User: The target is a bacterial carrier domain-containing protein: MITERLKKVILGELNLDDYYFQDSTTANLVPGWDSLKHIAILASIEKEYGIRFKSLEVIRLKNLGQLQELVARKVEEESERKGE

The starting nanobody, numbered sequentially along its chain, is: ELQLVESGGGLVQAGGSLTVSCAASGDIRYFYNMGWSRQAPGKERELVAEIYVDGRTKYADTVKGRFTISRDNAKNTLYLQMNSLKPEDTAMYYCAALIPFLGSETLHWGQGTQVTVSG

In silico complex, binder last:
Amino acid sequence: MITERLKKVILGELNLDDYYFQDSTTANLVPGWDSLKHIAILASIEKEYGIRFKSLEVIRLKNLGQLQELVARKVEEESERKGE
Amino acid sequence: ELQLVESGGGLVQAGGSLTVSCAASGDIRYFYNMGWSRQAPGKERELVAEIYVDGRTKYADTVKGRFTISRDNAKNTLYLQMNSLKPEDTAMYYCAALIPFLGSETLHWGQGTQVTVSG
């Protein structure tokens, strides 16, 4: 399930008003989501959530659901480092 | 569009050294691999060296021991250090990058930098 927070970041980078995202959504299905925009989207996610992706984590992502799962895991890891 | 811009090519004497660079317009942390290929006039483009996201490298047999590929993620730049240059190394050198993006992937090429080895 894609959170509204993540959806807003993605739509903002793509200049889309709305889009129906599913866990199975791939970048080629979404207007404007090319390799350059993907890099920008990842950077915007890092800024929005205060997280930092590792290269191997992101190059293996197959769909939007996996991206959401990665974001959730990185946020939990960051919360454990700082506030725990 | 992602841009890859090579530089550092030129004329060098046989036995000499040269470093070529490739500046990327995006964060190379997200690239699966980057590499150098070369093309001499009238010949097919051939792979010279690759560096992968995990740091592994591969080299063509013709350049092993003479060429070193490296990258600087902070500068978004790929390098090829070429030592013990031979006239046979004369070619246009192209930077390439493979970028996966959420179930897709795209291969990008630069426009090349000329390396000419005389003697």

Reply: All structures and outcomes here come from comparing computed models, not from measurements.

User: Is the effect of the binder mutations Arg29→Gly/Pro100→Met on affinity positive, negative, or null?

Reply: About null, by prediction, so the start remains the reference. In CDR1, Gly29 gives up arginine's salt bridge to target Glu46 but keeps the backbone hydrogen bond to target Ser55. It also removes a positive charge near target Arg52, which may offset the loss. In CDR3, Met100 only grazes target Ile59, where proline rests against it.

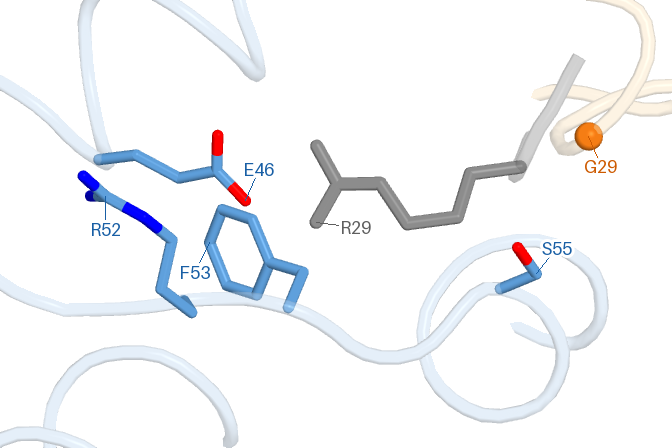
Arg29→Gly, with the old side chain gray, the new one orange, and target Glu46, Arg52 and Ser55 blue. Dashes in these pictures mark polar contacts in a single prediction; the text counts only contacts that most of the models share.

User: Would Tyr30→Met/Leu102→Tyr tighten or loosen the grip on the target?

Reply: Loosen it, the prediction says. In the reference, Tyr30 lies against target Ile39, Leu42 and Val58, while CDR3's Leu102 nestles among target Ala27, Trp33, His38 and Leu64. Tyrosine may be too bulky there, but the candidate cannot be placed reliably, and neither mutation can be blamed alone.

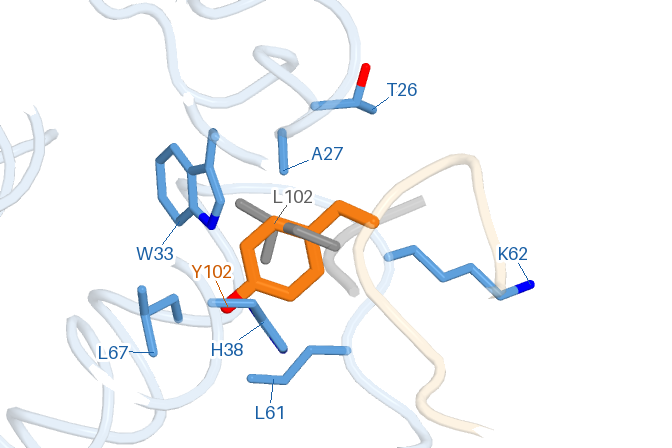
Leu102→Tyr beside target Ala27, Trp33 and His38.

User: Does Leu102→Ile make the binder stick better?

Reply: No, predicted binding is worse. Besides its nonpolar contacts, Leu102 forms a backbone hydrogen bond with target Ala27. Isoleucine is just as greasy but branches closer to the backbone, so shape probably matters, though its own contacts remain uncertain.

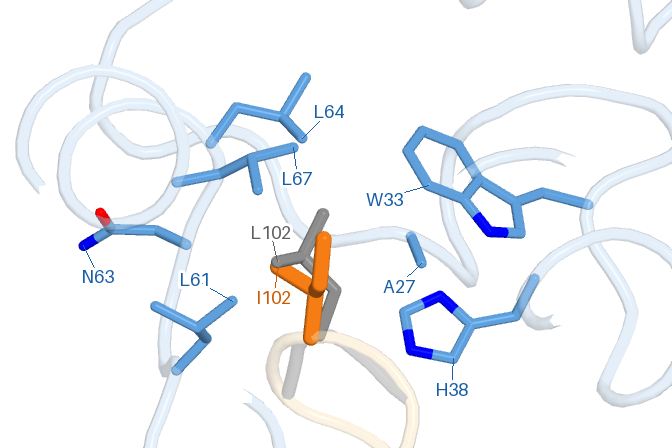
Leu102→Ile among target Ala27, Trp33, His38 and Leu64.

User: Is Ser104→Gln positive, negative, or null for affinity?

Reply: Essentially null, as modelled. This CDR3 serine just brushes target Asn28, whereas the longer glutamine leans on it and adds a hydrogen bond. That bond may merely replace one with water, and the mutation is not kept.

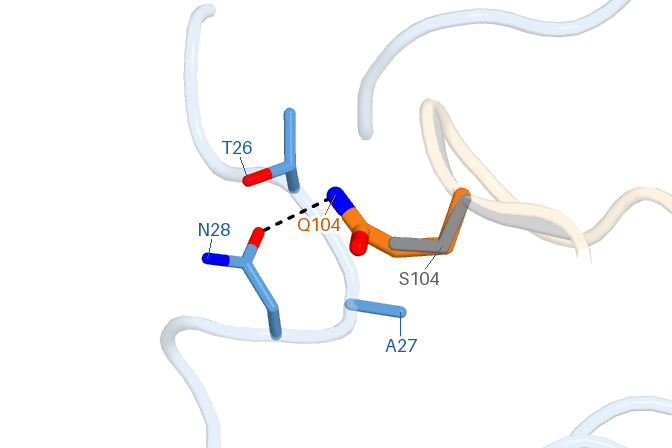
Ser104→Gln near target Thr26, Ala27 and Asn28.

User: Would Asp27→Leu/Val53→Arg tighten or loosen the grip?

Reply: It is expected to loosen greatly. Binder Asp27 in CDR1 hardly reaches target Ile39, while Val53 in CDR2 sits against target Ile59. A long, charged arginine could suit that nonpolar contact poorly, but no dependable structure emerges, and the two effects cannot be separated.

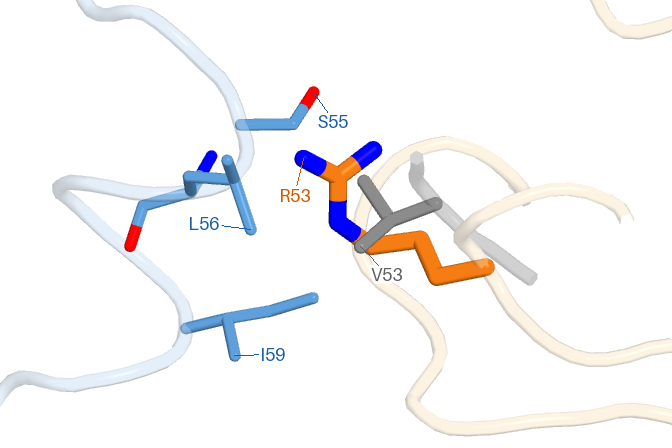
Val53→Arg beside target Ser55, Leu56 and Ile59.

User: Does Tyr30→Phe make it stick better?

Reply: Yes, predicted binding improves, and this becomes the reference. The ring still meets target Ile39, Leu42 and Val58, although the hydrogen bond to target Glu46 goes with the hydroxyl. Binder Phe31 and Ile99 also gain contact with target Ile39. A less polar ring may settle more comfortably on this hydrophobic patch.

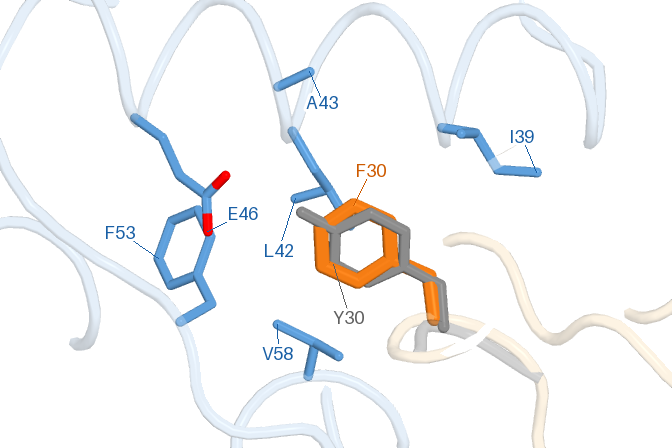
Tyr30→Phe with target Ile39, Leu42, Glu46 and Val58.

User: Is the effect of Arg29→Gly alone positive, negative, or null?

Reply: Strongly negative, by prediction, with no trustworthy binding geometry. Here Arg29 pairs with target Glu46, lies against target Arg52 and hydrogen-bonds to the backbone of target Phe53, all beyond glycine's reach. The earlier tolerance of glycine came with binder Tyr30 and Met100, so its cost seems to depend on the surrounding sequence.

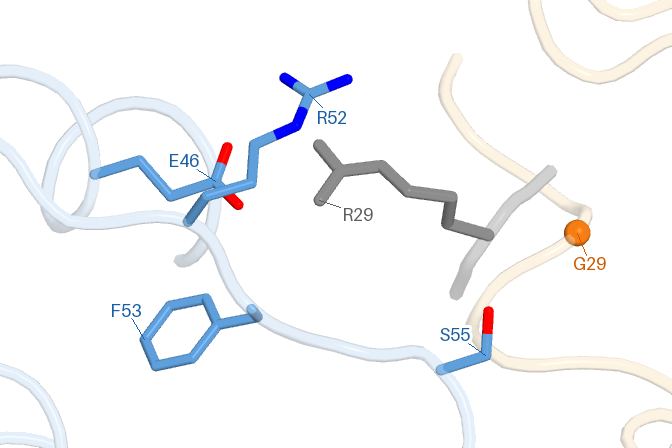
Arg29→Gly laid onto the reference pose, near target Glu46, Arg52 and Phe53.

User: Would Leu102→Pro/Gly103→Glu tighten or loosen the hold?

Reply: The modelled hold loosens sharply, and the binder's placement becomes uncertain. In the reference, these CDR3 residues bond backbone to backbone with target Ala27 and Lys62. Proline lacks an amide hydrogen, and glutamate cannot bend as freely as glycine, so either could disrupt that pairing.

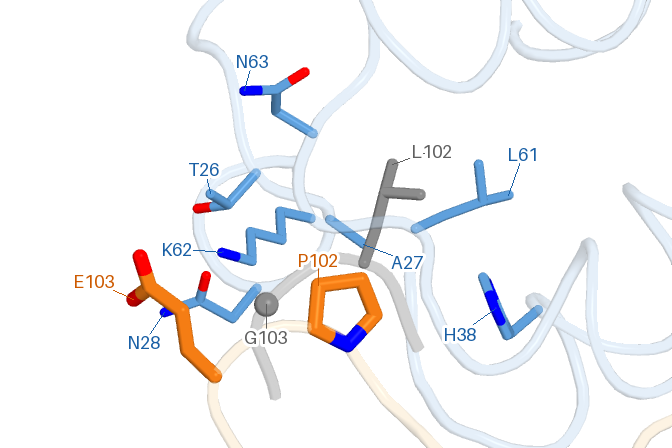
Leu102→Pro/Gly103→Glu near target Ala27, His38 and Lys62.

User: Does Thr57→Ile/Leu107→Glu help it stick?

Reply: Yes, computed binding improves, and both mutations join the reference. Neither position 57 in CDR2 nor 107 in CDR3 touches the target steadily, before or after. Binder Val53 gains contact with target Leu56, hinting at an indirect shift, but the contacts do not really explain the result.

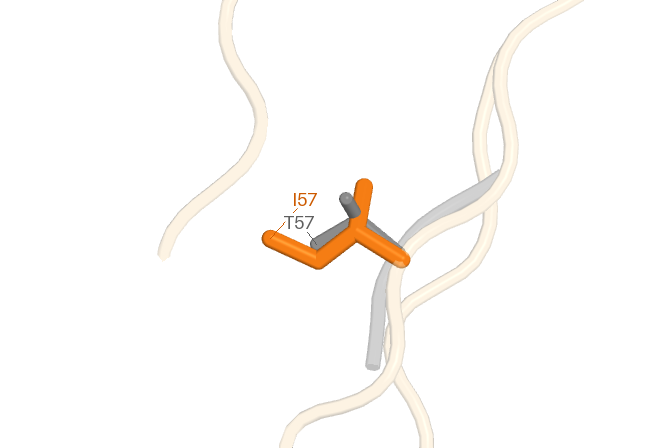
Thr57→Ile, with no target residue close enough to draw.

User: Is Ile99→Asp positive, negative, or null?

Reply: Heavily negative for predicted affinity. Ile99 in CDR3 rests on target Ser35, part of a helix. The candidate has no reliable placement, but the likely cost is stripping water from a charged aspartate where a nonpolar side chain fits.

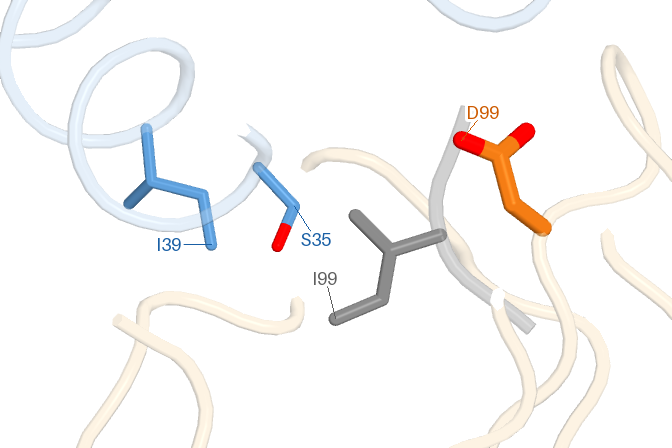
Ile99→Asp laid onto the reference pose, beside target Ser35 and Ile39.

User: Would Val53→Ile tighten or loosen the grip?

Reply: Loosen it, as modelled. Valine contacts target Ser55, Leu56 and Ile59, while isoleucine loses Leu56 despite being larger. The extra carbon may keep CDR2 from seating closely against this helix.

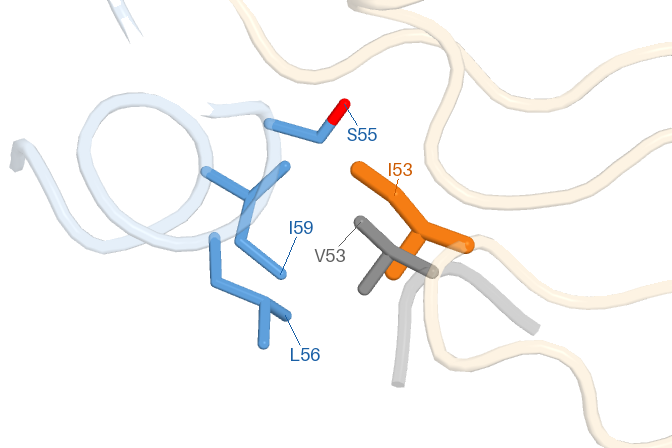
Val53→Ile against target Ser55, Leu56 and Ile59.

User: Does Phe30→Trp/Ile99→Val make the binder stick better?

Reply: Yes, binding is predicted to improve, making this the reference. Trp30 keeps target Ile39, Leu42 and Val58, and its broader ring also reaches target Phe53, Lys54 and Ser55. Val99 still rests on target Ser35, and framework Leu2 now meets target Leu36. Binder Arg29 loses its salt bridge and its bond to target Phe53. The wider aromatic contact plausibly outweighs that, though neither mutation is tested alone.

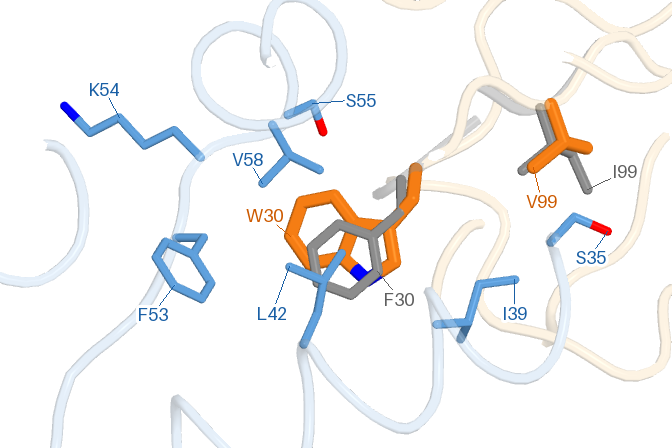
Phe30→Trp/Ile99→Val with target Ser35, Ile39, Leu42, Phe53 and Val58.

User: Is the effect of Phe101→Tyr positive, negative, or null?

Reply: Roughly null in the prediction, so phenylalanine stays. Either ring at this CDR3 position contacts target Ala27, Trp33, Asp34, Ser35 and His38. The hydroxyl appears to fit without adding anything.

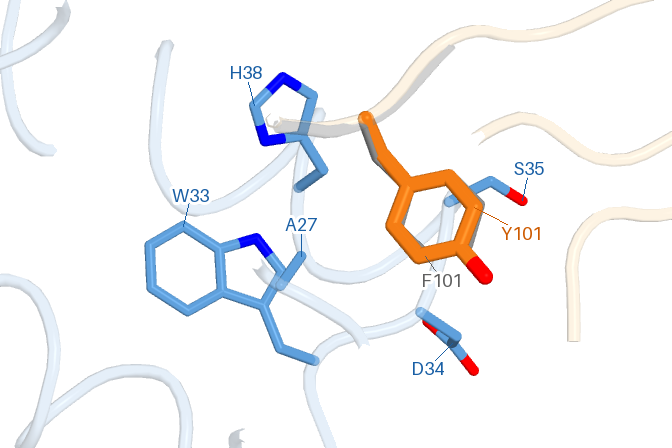
Phe101→Tyr among target Trp33, Asp34, Ser35 and His38.

User: Would Phe31→Tyr/Val53→Ile tighten or loosen the hold?

Reply: The predicted hold is much looser. In CDR1, Phe31 skims target Ile39 and Ile59, and tyrosine skims only Ile39. Ile53 adds target Ser55 to its Ile59 contact, but binder Leu2 parts from target Leu36, and Trp30 from target Lys54. Val53→Ile is unfavorable alone on an earlier reference, so it probably contributes.

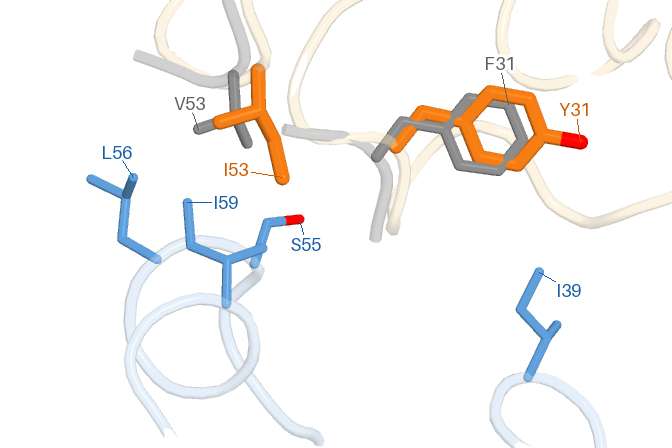
Phe31→Tyr/Val53→Ile near target Ile39, Ser55 and Ile59.

User: Does Phe101→Asn make it stick better?

Reply: No, computed binding is far worse, with no convincing bound arrangement. Small, polar asparagine probably cannot cover the surface that phenylalanine occupies around target Trp33 and His38. Since tyrosine is tolerated, the ring seems to be what counts.

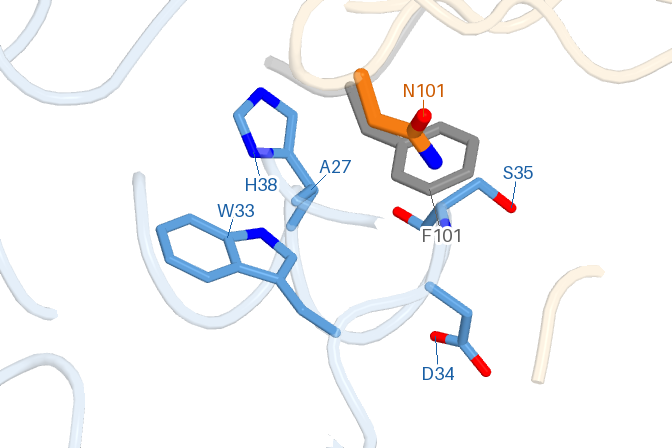
Phe101→Asn laid onto the reference pose, beside target Trp33, Ser35 and His38.

User: Is Val53→Leu/Leu102→Ile positive, negative, or null?

Reply: Strongly negative, as predicted. Leu53 touches target Ser55 as well as Ile59. Ile102 keeps the backbone bond to target Ala27 but trades target Trp33 for Leu61, and binder Gly103 loses its bond to target Lys62. Binder Arg29 regains its salt bridge, evidently to little avail. A displaced CDR3 would fit the poor result for Ile102 alone, though Leu53 may share the blame.

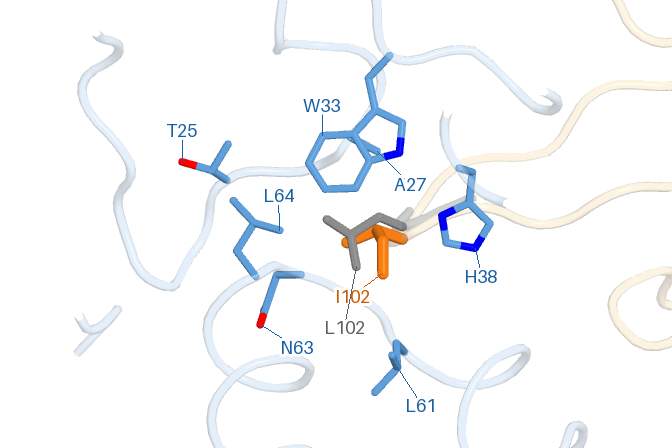
Leu102→Ile with target Ala27, Trp33, His38 and Leu61.

User: Which candidate is best overall, and what does this target want?

Reply: The best carries Tyr30→Trp/Thr57→Ile/Ile99→Val/Leu107→Glu and is predicted to bind far better than the start, with a confidently modelled interface: ELQLVESGGGLVQAGGSLTVSCAASGDIRWFYNMGWSRQAPGKERELVAEIYVDGRIKYADTVKGRFTISRDNAKNTLYLQMNSLKPEDTAMYYCAALVPFLGSETEHWGQGTQVTVSG

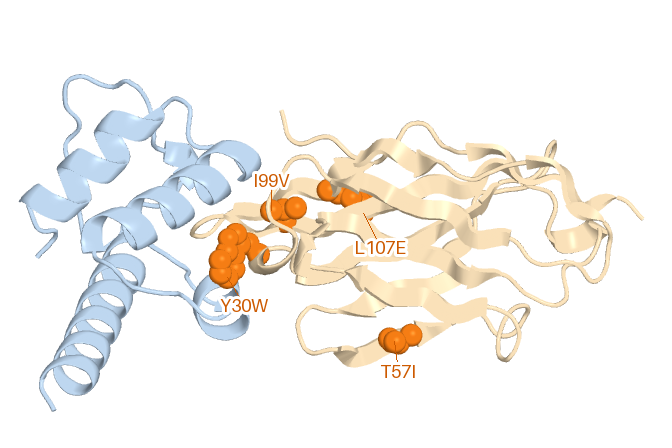
The final complex, with the target pale blue, the binder pale orange and side chains that differ from the start as orange spheres.

The predictions favor a large, mostly nonpolar ring at binder position 30, against target Ile39, Leu42 and Val58. In CDR3 they favor an aromatic residue at 101 and leucine at 102, around target Trp33 and His38, with the backbones of Leu102 and Gly103 bonded to target Ala27 and Lys62. Compact valine suits position 53 beside target Ile59, and valine or isoleucine suits 99 on target Ser35. Binder Ile57 and Glu107 help as a pair, for unclear reasons, and Arg29 is safer kept.

The predictions argue against enlarging residue 53, placing aspartate at 99, removing the ring at 101 or reshaping 102 and 103. Overall, close nonpolar fit and backbone pairing appear to matter more here than extra side-chain hydrogen bonds.